# Fitting an antibody to a mixed surface on UPF0102 protein BWY32_03497

Oily side chains gain from being hidden from water, while charged ones resist burial unless they find a partner. This site on the bacterial UPF0102 protein BWY32_03497 has both close together, with isoleucines near glutamates and a lysine. An antibody Fv has to cover the first kind without stranding the second.

Target sequence: MKPYNTEADLITDGGLIYTVLARGKNMNKKELGSAGENLAENYLALNKFKILKKNYRTRFGEIDIIAFKENTIFFFEVKTRKSSNYGFANEAVNRLKLNRIMNTALRYINENKQISRFNMNFSLIAIQIEAGEIDIKIIPMN

Starting Fv: VH: QVQLQESGPGLVKPSETLSLTCTVSGGSINTVFYFWTWIRQSPGKGLEWIGHIYYSGSTNYNPSLKSRLTISIDTSKTQFSLKLSSVTAADTAIYYCVRTSLLGIFTIWGQGTMVTVSS VL: DIQMTQSPSSLSASVGDRVTITCQASQDIGDYLNWYQQKPGKAPKLLIYDADDLKTGVPSRFSGSGSGTDFTFTISSLQPEDIATYFCQHGNGKSAAFGGGTKVEIK

In silico complex, binder last:
Amino acid sequence: MKPYNTEADLITDGGLIYTVLARGKNMNKKELGSAGENLAENYLALNKFKILKKNYRTRFGEIDIIAFKENTIFFFEVKTRKSSNYGFANEAVNRLKLNRIMNTALRYINENKQISRFNMNFSLIAIQIEAGEIDIKIIPMN
Amino acid sequence: QVQLQESGPGLVKPSETLSLTCTVSGGSINTVFYFWTWIRQSPGKGLEWIGHIYYSGSTNYNPSLKSRLTISIDTSKTQFSLKLSSVTAADTAIYYCVRTSLLGIFTIWGQGTMVTVSS
Amino acid sequence: DIQMTQSPSSLSASVGDRVTITCQASQDIGDYLNWYQQKPGKAPKLLIYDADDLKTGVPSRFSGSGSGTDFTFTISSLQPEDIATYFCQHGNGKSAAFGGGTKVEIK
Repeated sequence: MKPYNTEADLITDGGLIYTVLARGKNMNKKELGSAGENLAENYLALNKFKILKKNYRTRFGEIDIIAFKENTIFFFEVKTRKSSNYGFANEAVNRLKLNRIMNTALRYINENKQISRFNMNFSLIAIQIEAGEIDIKIIPMN
Repeated sequence: QVQLQESGPGLVKPSETLSLTCTVSGGSINTVFYFWTWIRQSPGKGLEWIGHIYYSGSTNYNPSLKSRLTISIDTSKTQFSLKLSSVTAADTAIYYCVRTSLLGIFTIWGQGTMVTVSS
Repeated sequence: DIQMTQSPSSLSASVGDRVTITCQASQDIGDYLNWYQQKPGKAPKLLIYDADDLKTGVPSRFSGSGSGTDFTFTISSLQPEDIATYFCQHGNGKSAAFGGGTKVEIK
């Protein structure tokens, strides 16, 4: 899937944002997660991140997006919810999930040793959808 | 949290131009996710959609007002504005600025400002 | 253009009563119909979107139903704080249409 390049690509019938808003009510969990990852990718590109890898998997874990900005490699988990409830704060402090992401990130660094010199960041991209609104926040995992 | 606040003169003479500004705080107006909308309300006509602007400057106007209407956006000031020329008493109303989803849901409203058109 | 016909224009009911307000669209609008509450001197507030989805923080006594052209808004047990005018609305990113409103009063 290529990034959106114009506002028309995002808002017209069949565009990413319109599709999420108009069809998200009927999306199952897997479909919503995939749409959220596409939203996150476009959000990061608009905010000057360079996407290095998507859906990086090992036997022991996965990282949804690996990106670079300003001397820092970011390891992102993406979560999308159809509620504005308090749950994203709890997601950010989940120690078991953070350990899995960190272990998976070490595998990526070992495969790409040239990036070991950069700072590392582990963050949640939290996407909330309610009442036709899309809210995207980047929340550090520590 | 995002808040919208209308400002401008509350009294406008007939045939002159009504001019209002909406200031957006607690968030960016430079976003792909929303339209920035003007709505008015009068005892005779109820709620009436005036038009909206996208952050790119693209507009849609109520056809009944289009010939007299300009909506503008200034992303650096986090503001958008309304100008309605050649006003009459029929333009007397409470004017609201509203953040609107791309599907037309009116989720965040300003408090409204009364504009009276009178000699 | 889509026209929204809302009824009744006003009603009076007692605390604890079930209140029903209807809205009819001039053509099929799917479930893209929203309900707002407006208290005197205040801006409208979104209660229900997409016909039947309750906005977070809105009390569960409020509900909506319908699709296509016929829509219903219900307050299951009217409370004193529910004195307000209620509006239905359809929008599509190019224009919007509002119902005429229903003023709800306590007997």

Every structure and binding outcome here comes from computation, and none from measurement. Numbering runs sequentially along each chain. H: and L: mark the antibody's heavy and light chains, and unprefixed residues belong to the target.

## The heavy-chain loops around Glu133 and Ile134

The first variant combines H:p.Tyr34His and H:p.Leu103Phe. In CDR-H1, H:Tyr34 lies against Glu133 and hydrogen-bonds to the Ile134 backbone, while H:Leu103 in CDR-H3 touches Tyr18, Leu21 and Ala22. The predicted call is worse. No reliable bound arrangement emerges, so contacts cannot show which substitution is responsible. The starting design remains the running best.

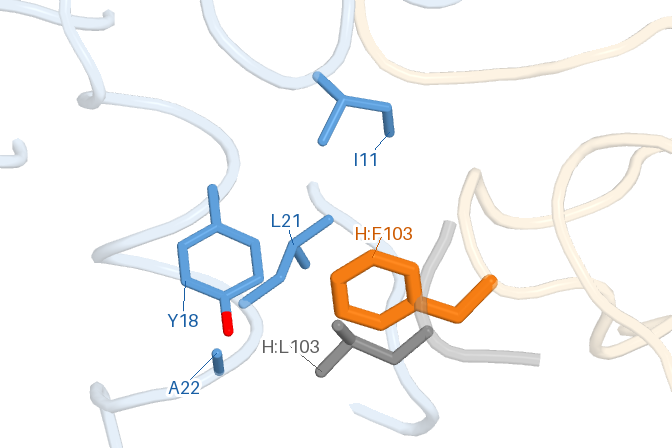
H:p.Leu103Phe beside Ile11, Tyr18, Leu21 and Ala22, with the old side chain gray, the new one orange and target residues blue. Dashes in these pictures mark polar contacts in a single prediction; only those that persist from model to model count as bonds in the text.

Next come H:p.Tyr54His and H:p.Thr107Trp. H:Tyr54 in CDR-H2 rests on Glu7 and Ile11, and H:Thr107 in CDR-H3 touches Ala131 and hydrogen-bonds to Glu133. Compared with the running best, the pair produces far looser predicted binding and is dropped. The complex is too uncertain to read, though tryptophan might crowd a spot that suits a small hydroxyl group.

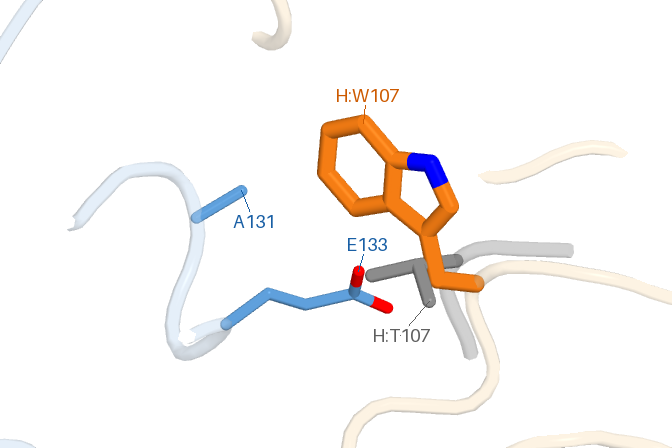
H:p.Thr107Trp with Ala131 and Glu133.

H:p.Phe33Glu puts an acid in place of a CDR-H1 ring that contacts Ile17, Ile134 and Ile136. The predicted binding outlook is neutral, and the substitution is not kept. The antibody shifts, leaving the glutamate against Ile17 alone. H:Leu102 gains Tyr18, but other contacts go, including the H:Tyr34 backbone bond. These contacts don't explain why the change costs so little.

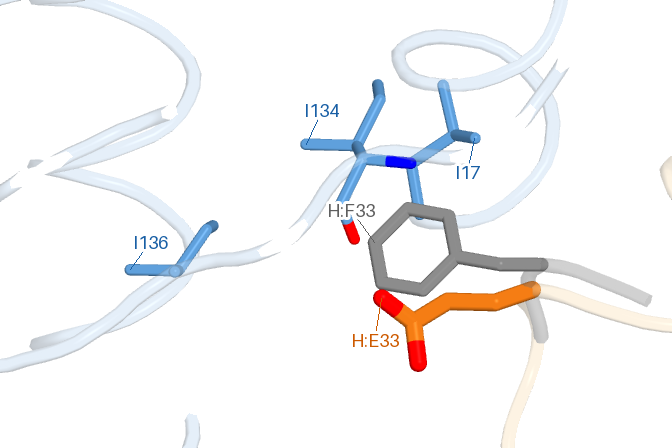
H:p.Phe33Glu with Ile17, Ile134 and Ile136.

H:p.Arg99Phe replaces the CDR-H3 arginine that forms a salt bridge with Glu133. Against this target, it is predicted to be unfavorable, so the arginine stays. There is no dependable model of the complex, but a phenyl ring cannot balance a carboxylate, and the lost charge pair is a likely cause.

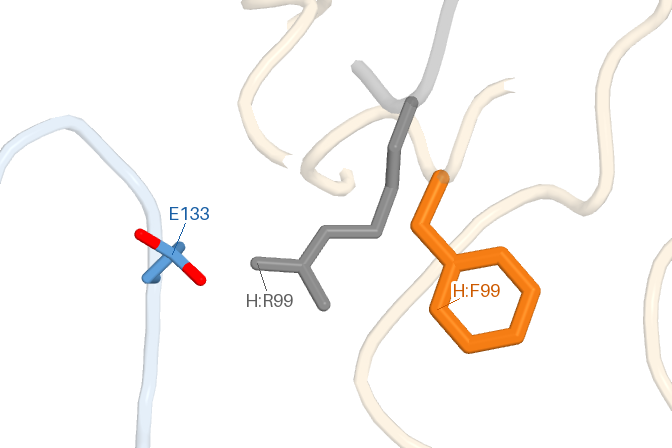
H:p.Arg99Phe with Glu133.

H:p.Phe33Trp and H:p.Tyr34Phe alter the ring on the isoleucines and its neighbor, which bonds to the Ile134 backbone. Think of them as neutral for predicted binding; neither is retained. The tryptophan keeps Ile17 and Ile134 but not Ile136, and H:Val32 leaves Ile17. The new phenylalanine still meets Glu133 but has no hydroxyl for the backbone bond, which seems dispensable in this combination.

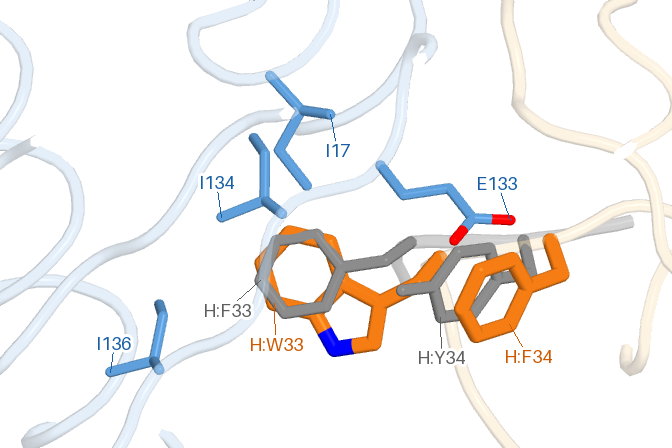
H:p.Phe33Trp and H:p.Tyr34Phe with Ile17, Glu133, Ile134 and Ile136.

## The Ala131 loop and the Glu7 region

H:p.Ile105Arg changes a CDR-H3 residue that sits against Ala131. The computed call is worse, and isoleucine stays. The variant has no trustworthy placement on the target. Plausibly, a long, charged side chain is a poor match for alanine's methyl group.

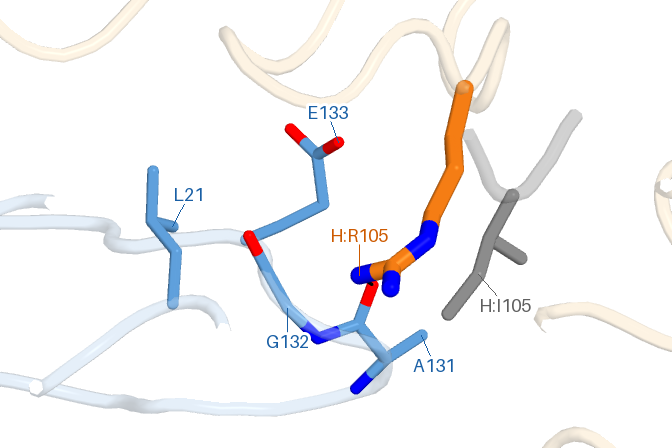
H:p.Ile105Arg with Leu21, Ala131, Gly132 and Glu133.

H:p.Tyr54Ser removes the ring on Glu7 and Ile11, while H:p.Ser101Leu enlarges a CDR-H3 residue touching Gly132. Together they produce far looser predicted binding than the running best and are discarded. Again the complex is unresolved. Glycine lets a partner approach the backbone closely, so leucine may not fit, but this variant cannot separate the two effects.

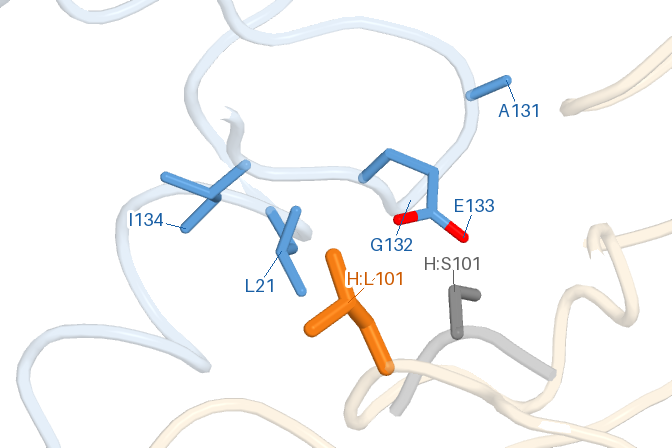
H:p.Ser101Leu with Leu21, Ala131, Gly132, Glu133 and Ile134.

H:p.Tyr54Lys replaces the same ring, this time alongside H:p.Ile108Arg at a CDR-H3 position that only grazes Glu133. The modelled outlook is neutral, leaving the running best unchanged. The lysine finds no lasting partner, the arginine remains marginal, and H:Leu102 picks up Leu21. Since the tyrosine can go here without evident cost, suspicion in the earlier pairs leans toward H:p.Thr107Trp and H:p.Ser101Leu, though neither is tested alone.

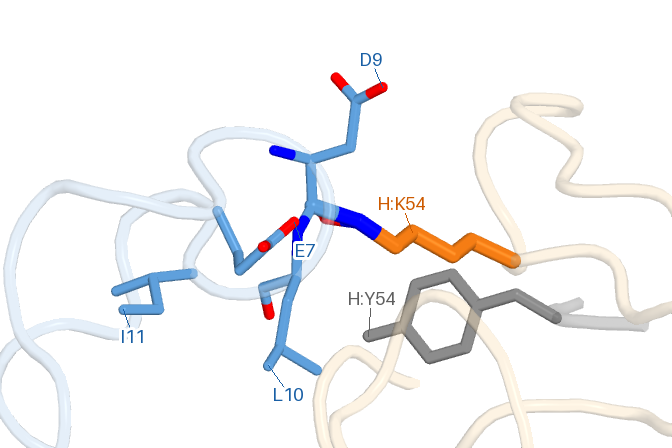
H:p.Tyr54Lys with Glu7, Asp9, Leu10 and Ile11.

## The helix from Gly14 to Arg23

H:p.Val32Glu swaps a CDR-H1 valine resting on Ile17 for an acid. The predicted effect is strongly favorable, and this variant becomes the running best. The glutamate hydrogen-bonds to Thr12 and Asn42 and lies against Gly14.

The antibody also resettles. H:Phe33 trades Ile17 for Tyr18 and Leu39, H:Tyr54 gains a hydrogen bond to Thr12, and H:Leu103 leaves Tyr18 and Leu21. The carboxylate probably anchors this new arrangement by reaching hydrogen-bond donors that valine cannot use.

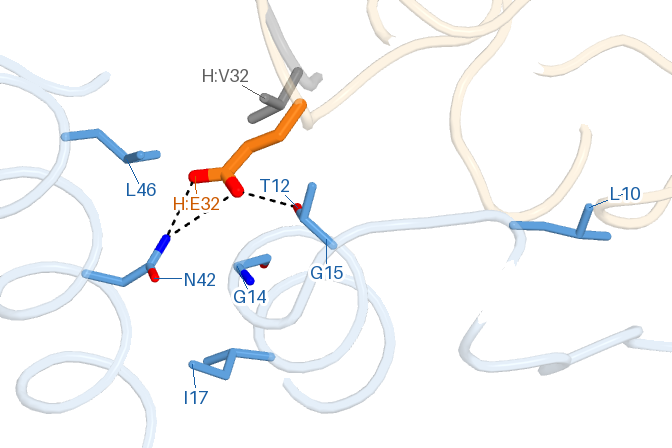
H:p.Val32Glu with Leu10, Thr12, Gly14, Gly15, Ile17, Asn42 and Leu46.

On that background come H:p.Thr59Trp and H:p.Leu103Thr. H:Thr59 in CDR-H2 has no consistent target contact, while H:Leu103 now touches Tyr4, Thr19, Ala22 and Arg23. Think of the pair as a predicted upgrade, and both are carried forward. The tryptophan reaches Tyr4, and the smaller threonine keeps Thr19 and Arg23. Added aromatic contact could help, as could a more polar residue beside those polar neighbors, so neither earns sole credit.

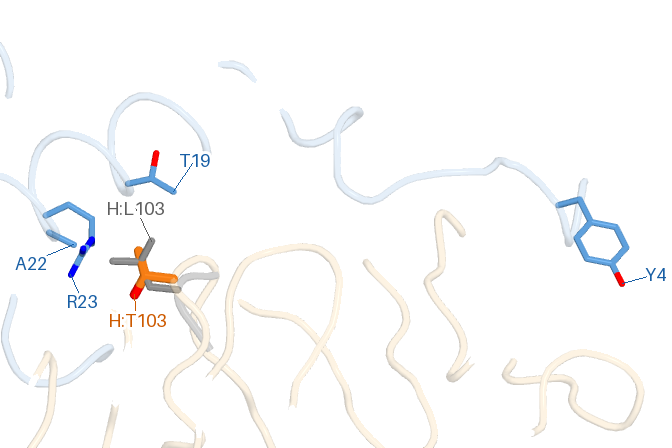
H:p.Leu103Thr with Tyr4, Thr19, Ala22 and Arg23.

H:p.Phe33Ile changes the ring now nestled among Tyr18, Leu39, Ile134 and Ile136. It comes with H:p.Ser56Met, at a CDR-H2 position currently without a stable partner. The predicted call is far worse, and both are dropped. The isoleucine touches only Ile17 and Ile134, the methionine finds nothing lasting, and L:Tyr49 gains a hydrogen bond to Ser83. In this arrangement, a branched side chain may fill the hydrophobic patch less well than a ring, although the methionine could also contribute.

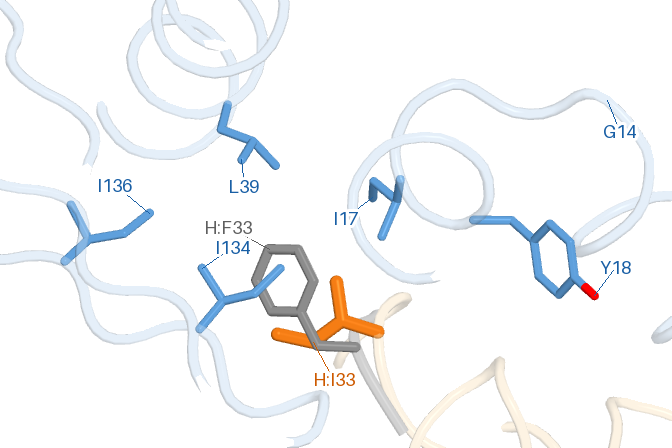
H:p.Phe33Ile with Gly14, Ile17, Tyr18, Leu39, Ile134 and Ile136.

## The light chain at Arg23 and Lys25

L:p.Tyr32Glu replaces a CDR-L1 tyrosine that leans on Arg23 and hydrogen-bonds to it. Its companion, L:p.Asp53Leu, replaces a CDR-L2 aspartate salt-bridged to Lys25. The pair produces tighter predicted binding and gives a new running best.

The glutamate only brushes Arg23, the leucine lies along Lys25, and H:Leu102 loses Thr19. These contacts do not readily explain the gain. Perhaps Lys25 already has enough acidic partners and its hydrocarbon stem suits leucine, or perhaps removing the tyrosine opens Arg23 to nearby aspartates.

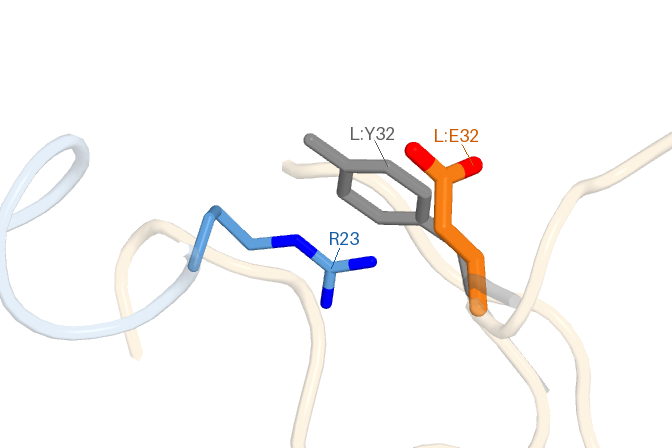
L:p.Tyr32Glu with Arg23.

## The Leu39 patch and the N-terminal loop

H:p.Phe33Tyr adds a hydroxyl to the ring among Tyr18, Leu39, Ile134 and Ile136. It is paired with H:p.Ser58Gly, at a CDR-H2 serine that skims Thr6, Glu7 and Ala8. The predicted outlook is neutral, so neither is adopted. Tyrosine keeps the same partners, while glycine makes only faint contact with Tyr4 and Leu10. The ring itself seems to be what this patch uses.

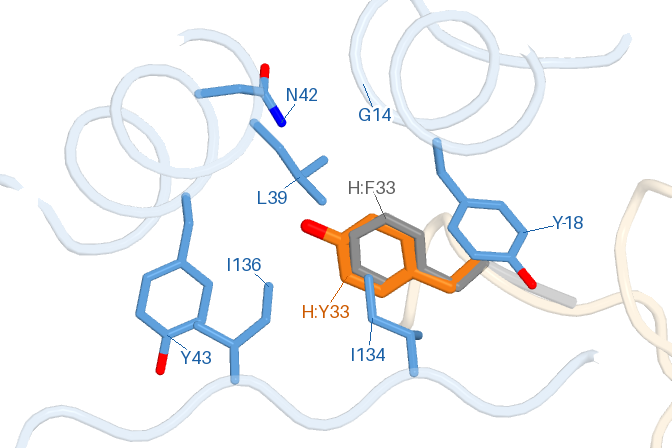
H:p.Phe33Tyr with Gly14, Tyr18, Leu39, Asn42, Tyr43, Ile134 and Ile136.

H:p.Phe33Tyr appears again on that patch, now with L:p.Lys94Arg at a CDR-L3 lysine that has no regular target contact. The pair has essentially no predicted effect, and the running best stands. Tyrosine again preserves the ring's contacts. The arginine touches Thr6 and forms a salt bridge with Glu7, whose benefit may be offset by the cost of shedding water and restraining a loop.

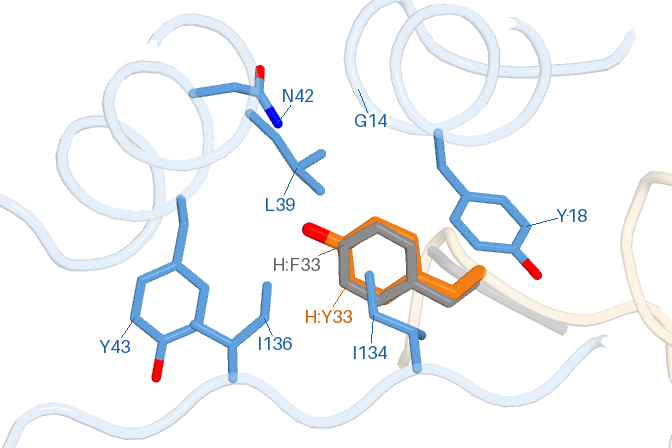
H:p.Phe33Tyr with target residues Gly14, Tyr18, Leu39, Asn42, Tyr43, Ile134 and Ile136.

## The whole interface

The best design overall carries H:p.Val32Glu, H:p.Thr59Trp, H:p.Leu103Thr, L:p.Tyr32Glu and L:p.Asp53Leu. It is predicted to bind far better than the start, with a confidently modelled interface.

Final Fv: VH: QVQLQESGPGLVKPSETLSLTCTVSGGSINTEFYFWTWIRQSPGKGLEWIGHIYYSGSWNYNPSLKSRLTISIDTSKTQFSLKLSSVTAADTAIYYCVRTSLTGIFTIWGQGTMVTVSS VL: DIQMTQSPSSLSASVGDRVTITCQASQDIGDELNWYQQKPGKAPKLLIYDADLLKTGVPSRFSGSGSGTDFTFTISSLQPEDIATYFCQHGNGKSAAFGGGTKVEIK

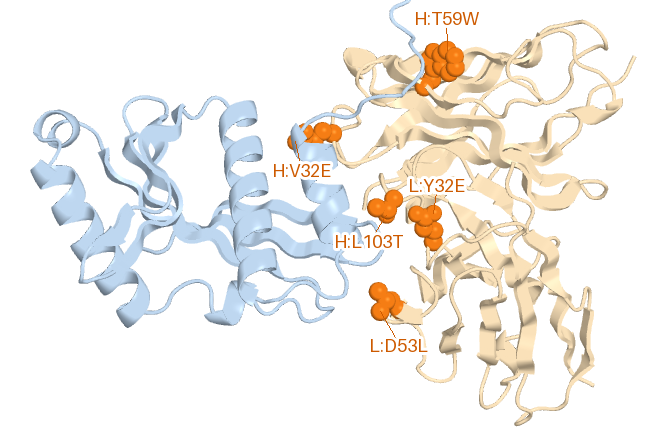
The final complex, with the target pale blue, the antibody pale orange and side chains that differ from the start as orange spheres.

The predictions most clearly favor glutamate at H:32, bonded to Thr12 and Asn42. With that anchor in place, they favor phenylalanine or tyrosine at H:33 against Tyr18, Leu39, Ile134 and Ile136. They also favor keeping H:Arg99 paired with Glu133, which H:Tyr34 and H:Thr107 hydrogen-bond to as well, and keeping nonpolar H:Ile105 against Ala131.

Other preferences rest on paired substitutions. Tryptophan at H:59, which ends up against Asn5 with backbone bonds to Thr6 and Ala8, is favored together with threonine at H:103. Glutamate at L:32 and leucine at L:53 are favored together, in a model where L:Asp31, L:Asp50 and L:Asp52 supply the salt bridges to the basic Arg23 and Lys25 region.

The predictions argue against phenylalanine at H:99 and arginine at H:105. More tentatively, they discourage bulk at H:101 and H:107, isoleucine at H:33, and histidine at H:34 combined with phenylalanine at H:103.